User: The target is a SAM-dependent carboxyl methyltransferase from the flowering plant group Mesangiospermae, possibly just one domain of it.

Target sequence: MAKTSPPDVFEAYLKQFQRDFSAFLSSRSEEIIPAGRMVLTSLGRSIADPTSKDCRCLWELLAKSLLDMVAEGLVEAADIDSFNMPFYTPYKDEVKAMIQKEGSFNLDKLEFFEVNWDASDDDDDKHFVFDKYRSGKNVASSVRAATEPMLARHFGDTIIDKLFVRYADHVAAHLSLEKTKLFNMVISLTRK

Starting minibinder sequence: SLADVDFDAITADEAFEILKQARKRGLPAELVEAARRSPSFVYYPDLPPPVPVFVEGWRHRPR

Predicted structure:
């Protein structure tokens, strides 16, 4: 990531999110009939403070995995440099504000919730045993499902299997040291 | 299970609960696979990471 002050970096990401989400809503409004419905999920952050580390670690480990493959000669450094990986995790009020401002949809409901990186972790099960390799594999499978089309389009599909093997190892190492949480929201919209 | 859900036969309210539970229980791989086969779900790369979107009431159904 470029070295800029945290407030400048956040403002750039927020503005990019606002443009992207507004364009997304506008495009979907042309595809959906009045009274039609749209339901989507999004990563988010738990607090209004944009310096929150919610969800960033997940993507930083993916970037680290790609850099490992550069060192192995399997991925070109220039391809990482040209790949847009900065994932913005909006706050719920930022999402609500953009829906209202864009104006094509009514917000029916938005639910915001915390999840473990590895959904098979059961914080309430007293018999649960943490296994970093199982968690690494589970998280990698989830992230692969969400990102593979984008990664394959940019890097080609031949490197994807090895990428996520490395990613699973990095996730396993991370979770053995720190139980970082994700935050999600599910959003229901009705086309005006 | 999510593998048994017919996403072309559910309502948006049902899709909301299914997507919420899938995110909470960590079955996004299975959800993505089921959604990829359903015209009611489309992946939009406009927002990183790409998001699966359930739609009820397409003006012109994709594909």
């Amino acid at each position: 990531m470029a070295k800029t002050s945290p407030p400048d970096v956040f403002e750039a990401y927020l503005k990019q999110f606002q443009r992207d989400f507004s364009a997304f809503l506008s495009s979907r409004s042309e595809e959906i009939i009045p009274a039609g419905r749209m339901v989507l999920t999004s990563l988010g952050r738990s607090i209004a403070d944009p310096t929150s580390k919610d969800c960033r670690c997940l993507w930083e480990l993916l970037a680290k995995s790609l850099l490992d493959m550069v060192a192995e000669g399997l991925v070109e450094a220039a391809d990482i440099d040209s790949f847009n990986m900065p994932f913005y995790t909006p706050y719920k009020d930022e999402v609500k504000a953009m829906i209202q401002k864009e104006g094509s949809f009514n917000l029916d409901k938005l639910e915001f919730f915390e999840v473990n990186w590895d959904a098979s972790d059961d914080d309430d099960d007293k018999h649960f045993v943490f296994d970093k390799y199982r968690s690494g594999k589970n998280v990698a499978s989830s992230v692969r499902a969400a990102t593979e089309p984008m990664l394959a389009r940019h890097f080609g599909d031949t490197i994807i299997d090895k990428l996520f093997v490395r990613y699973a190892d990095h996730v396993a190492a991370h979770l053995s040291l720190e139980k970082t949480k994700l935050f999600n929201m599910v959003i229901s919209l009705t086309r005006k | 299970s999510l593998a048994d859900v017919d996403f072309d036969a559910i309502t948006a309210d049902e899709a909301f609960e299914i997507l919420k539970q899938a995110r909470k229980r960590g079955l996004p791989a299975e959800l993505v696979e089921a959604a990829r086969r359903s015209p009611s779900f489309v992946y939009y790369p406009d927002l990183p990471p790409p998001v699966p979107v359930f739609v009820e009431g397409w003006r012109h159904r994709p594909r």

What is the site like?

Advisor: It centres on a target strand running through R37, V39 and T41, beside sheet residues E111, F113 and V186 and a helix bearing F21, F24 and R28. The binder's first helix lies on the sheet, while its second strand pairs with the target strand. All structures and outcomes here are computed, so experiments might find different effects on binding.

User: Each variant is compared with the reference, the best design so far. What does P28I do to the starting binder?

Advisor: Binder P28, in the second helix, rests against target S142. With isoleucine there, predicted affinity increases, and this variant becomes the reference. I28 makes no consistent target contact at this stage, so the gain may come from a more regular helix once proline is gone.

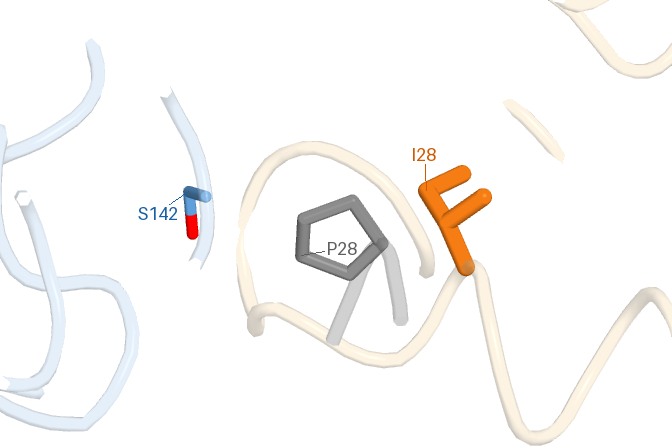
P28I near target S142, with the old side chain in gray, the new one in orange and target residues in blue. Dashes in these pictures mark polar contacts in a single prediction; the text goes by what most predictions agree on, which may be fewer bonds.

User: What about Q21E?

Advisor: Binder Q21, in the first helix, has no lasting contact with the target. The modelled interaction stays about the same, so the change is not kept. Glutamate finds no partner either.

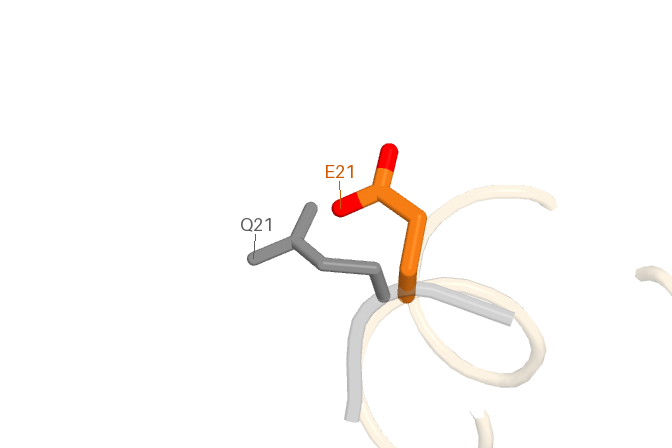
Q21E, with no target residue near enough to draw.

User: And F54Y, in the binder's second strand?

Advisor: F54 lies against target V39, and their backbones are hydrogen bonded. Predicted affinity holds steady, and F54 stays. Tyrosine preserves both interactions, and its hydroxyl apparently adds nothing useful.

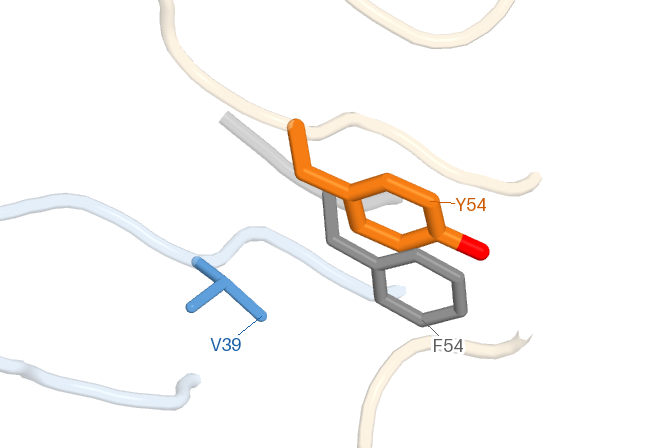
F54Y beside target V39.

User: How does D6N fare?

Advisor: D6 sits in a binder loop with no regular target contact. The modelled interaction is essentially unchanged, and the reference stands. N6 also stays clear of the target. Binder Y44, H60 and P62 pick up contacts with target E31, to no evident benefit.

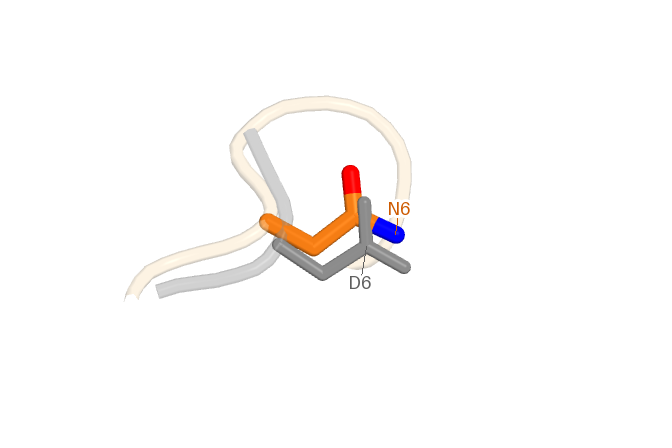
D6N, with the old binder laid onto the new pose and no target residue close enough to show.

User: R23E reverses a charge in the first helix. What follows?

Advisor: Binder R23 hydrogen bonds to target T41 and leans on F113 and N184. Predicted affinity hardly moves, so arginine remains. Glutamate hydrogen bonds to both T41 and N184 and still touches F113. These partners are uncharged, which may be why either long polar side chain serves.

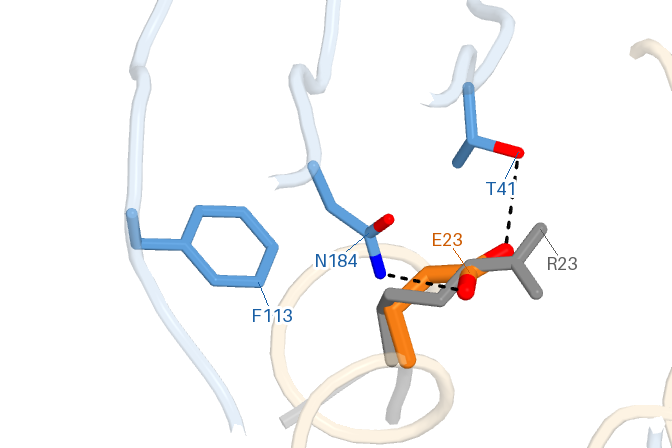
R23E among target T41, F113 and N184.

User: What happens with G57A?

Advisor: G57, in the loop after the binder's second strand, forms a backbone hydrogen bond with target I33. The modelled interaction gets weaker, and the change is dropped. That bond disappears, the binder shifts, and its R59 no longer rests on target E31. Glycine probably permits a backbone shape or close approach that a methyl group obstructs.

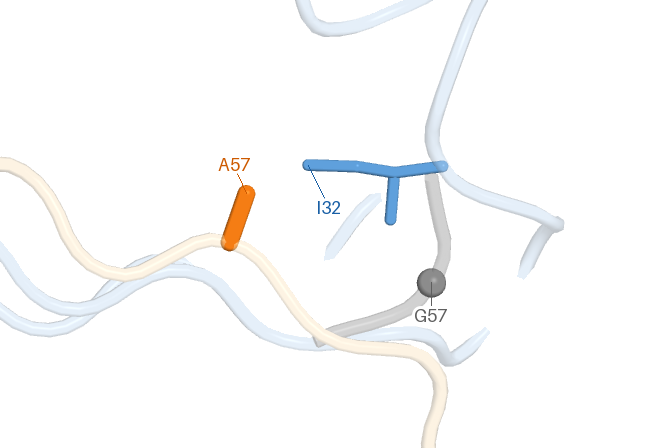
G57A near target I32, with the old binder laid onto the new pose.

User: And F16D, in the first helix?

Advisor: Binder F16 spreads across target V39, K109, E111, V186, I187 and S188. Predicted affinity decreases sharply, so F16 is retained. Aspartate still touches V39, forms a salt bridge with K109 and hydrogen bonds to S188, but it leaves V186 and I187 and sits near the negative E111. The new polar bonds likely cannot repay the lost hydrophobic cover and the repulsion.

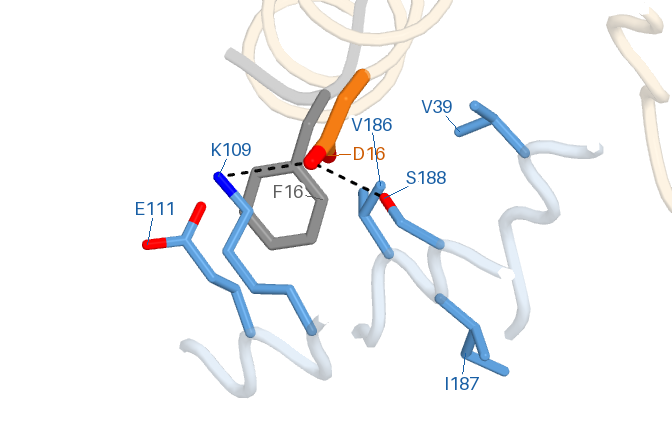
F16D with target V39, K109, E111, V186, I187 and S188.

User: What does A12T do, one turn away?

Advisor: Binder A12 lies against target R37. There is no real change in the modelled interaction, and alanine stays. Threonine touches R37 too. Binder D13 loses its salt bridge to R37 while P48 and P52 gain contacts elsewhere, so the effects may offset each other.

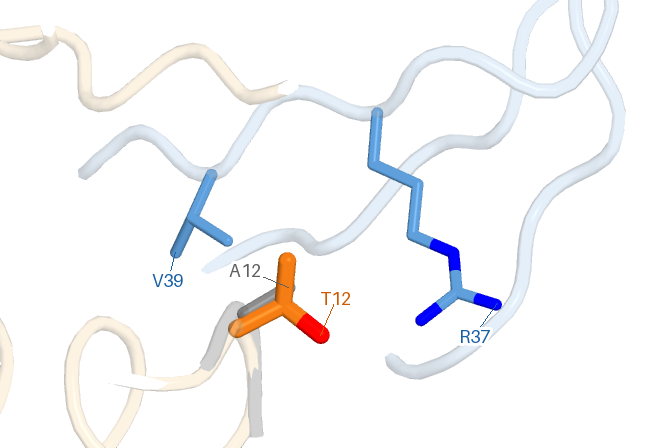
A12T next to target R37 and V39.

User: How about P49Y?

Advisor: P49, in the loop before the binder's second strand, has no persistent target contact in the reference. Predicted affinity comes out level, and the change is set aside. Tyrosine reaches target S42, but a ring against this small polar residue seems to offer little.

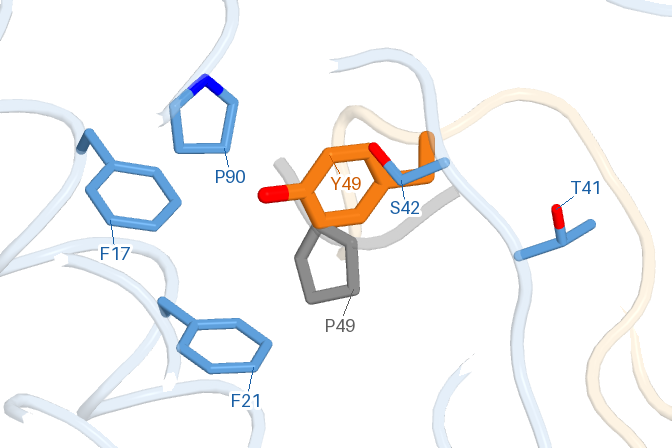
P49Y near target F17, F21, T41, S42 and P90, with the old binder laid onto the new pose.

User: Back at position 54, what about F54P?

Advisor: Binder F54 has its backbone pairing and side-chain contact with target V39. The modelled interaction gets much weaker, and the variant is discarded. No reliable pose emerges, so its contacts cannot be described. Proline lacks the backbone NH used in strand pairing and distorts strands, plausibly explaining why it differs so much from tyrosine.

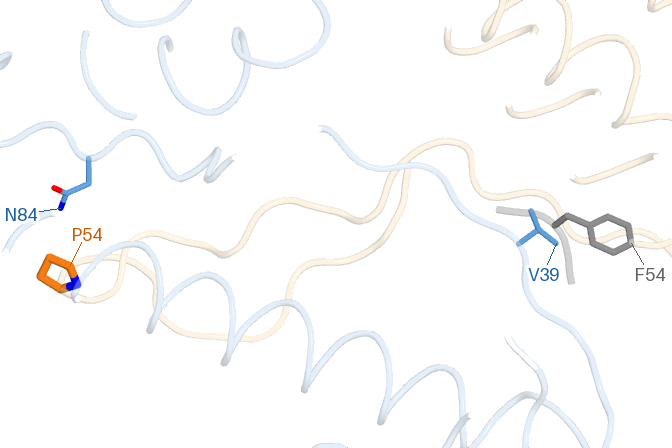
F54P near target V39 and N84, with the variant laid onto the earlier design's pose.

User: What does F41L do?

Advisor: Binder F41, in the first strand, has no sustained contact with the target. Predicted affinity increases, and L41 joins I28 in the reference. Leucine makes no steady contact either, so the interface does not explain the gain. It may fit better within the binder itself.

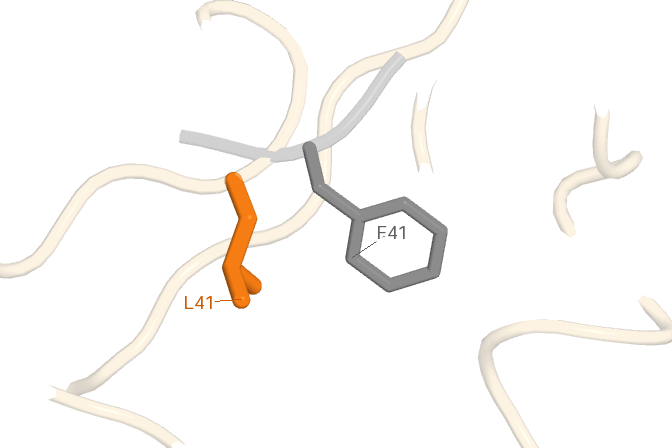
F41L, with no target residue within drawing range.

User: And P52F?

Advisor: P52, in the binder's second strand, only grazes target T41. The modelled interaction gets stronger, making this variant the reference. F52 lies against T41 and forms a backbone hydrogen bond with it. Binder L47, P49 and V51 also gain contacts with target D20, F17 and L40, respectively. Replacing proline frees a backbone NH, which likely extends the strand pairing, and the ring may help as well.

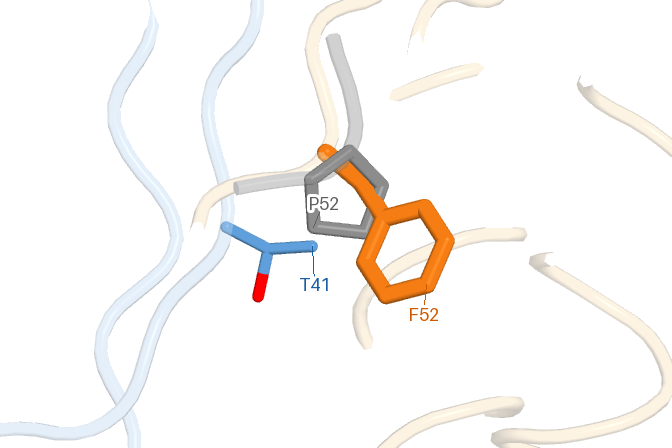
P52F beside target T41.

User: What comes of V32Y, in the second helix?

Advisor: Binder V32 just brushes target A145. With tyrosine, predicted affinity decreases, so valine stays. Y32 reaches target P149, but binder F52 stops resting on T41. The larger ring may nudge the binder out of its seat along the strand.

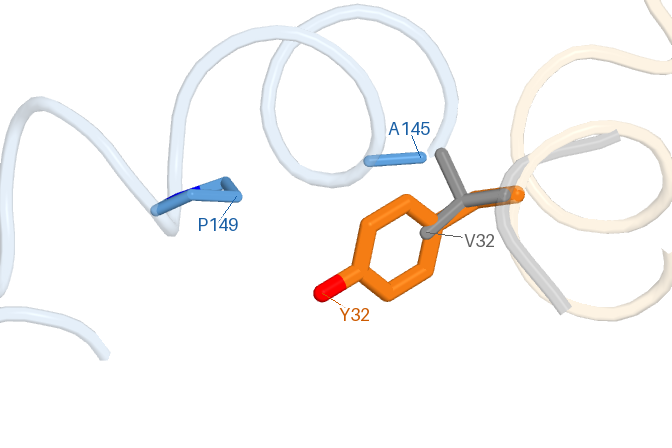
V32Y near target A145 and P149.

User: How does E56Y turn out?

Advisor: E56, in the binder's second strand, pairs with target R37 through the backbone. The modelled interaction gets weaker, and the reference keeps E56. Tyrosine preserves the pairing and adds side-chain contact with R37, while binder K20 loses touch with target V186. The cause is unclear, though a negative charge near R37 may help even without a salt bridge.

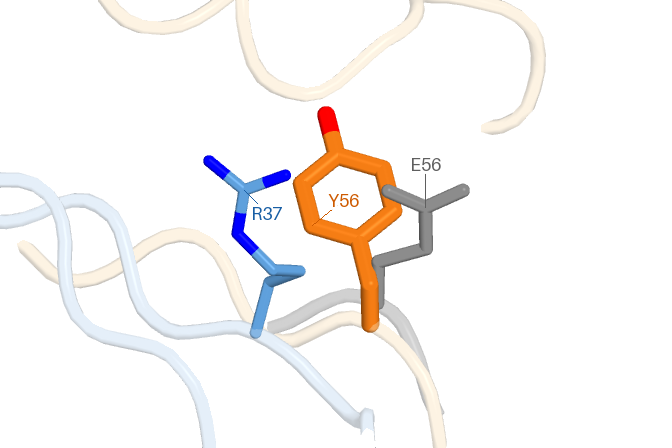
E56Y beside target R37.

User: What about F16L?

Advisor: Binder F16 still covers the target patch from V39 and V186 across to K109 and E111. Predicted affinity is about the same, and the change is not adopted. Leucine keeps only V39 and V186. Taken with the aspartate result, this suggests that hydrophobic cover of those valines matters more than an aromatic ring.

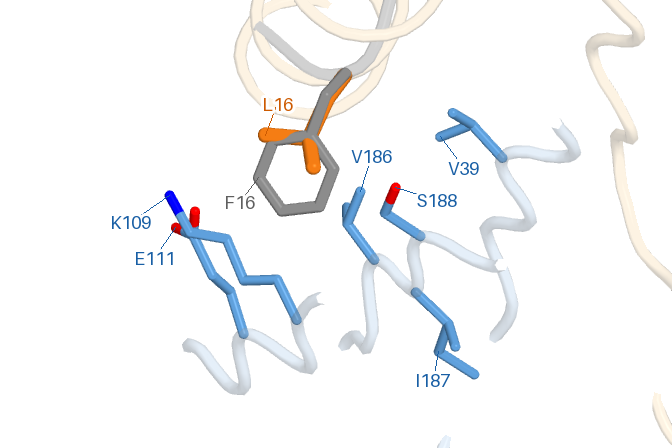
F16L with target V39, K109, E111, V186, I187 and S188.

User: And R59Q?

Advisor: R59, in the binder's terminal loop, hydrogen bonds to the backbones of target E30 and E31, lies along E31 to I33, and sits near the positive R191. The modelled interaction shows no clear shift, so R59 remains. Glutamine keeps the E31 bond and touches E31 and I33. Losing the E30 bond and I32 contact may balance the relief of charge repulsion.

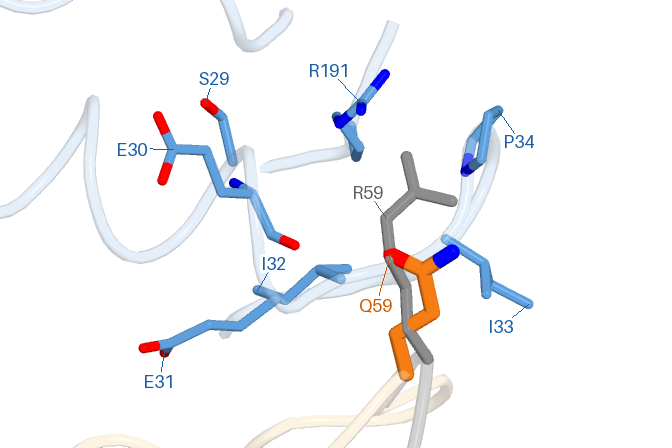
R59Q alongside target S29 to P34 and R191.

User: Which design is best overall?

Advisor: The one combining P28I, F41L and P52F, whose predicted affinity is far higher than at the start. Its interface is confidently modelled, and binder I28 now touches target S142 and A146.

Final sequence: SLADVDFDAITADEAFEILKQARKRGLIAELVEAARRSPSLVYYPDLPPPVFVFVEGWRHRPR

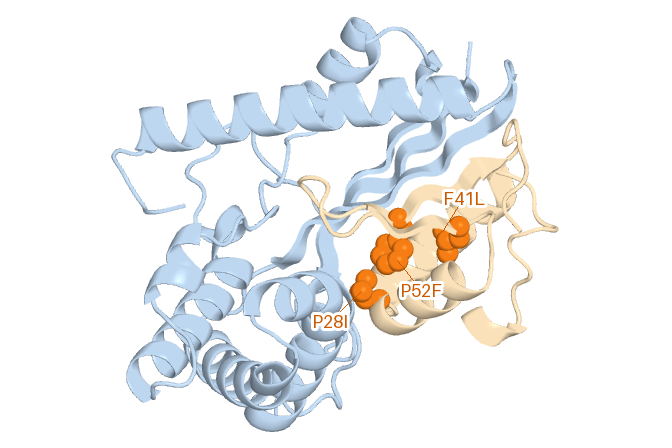
The whole final complex, with the target in pale blue, the binder in pale orange and side chains that differ from the start as orange spheres.

User: So what does this target want from a binder?

Advisor: The predictions favor uninterrupted backbone pairing, with binder positions 52, 54 and 56 matched to target T41, V39 and R37, followed by glycine at 57 bonding to target I33. Phenylalanine suits 52, phenylalanine or tyrosine suits 54, and glutamate is preferred over tyrosine at 56.

They also favor a hydrophobic side chain, phenylalanine or leucine, at binder position 16 over target V39 and V186. Binder positions 23 and 59 accept the long polar alternatives tried. Isoleucine at 28 and leucine at 41 are favored, perhaps through the binder's own fold. Binder Y44 and L47 cover the target helix around F24, but no variant tests them.

The predictions argue against proline at binder positions 52 and 54, aspartate at 16, even a small side chain at 57, and tyrosine's bulk at 32. An added contact alone is a poor guide, since tyrosines at 32, 49 and 56 each make one without raising predicted affinity.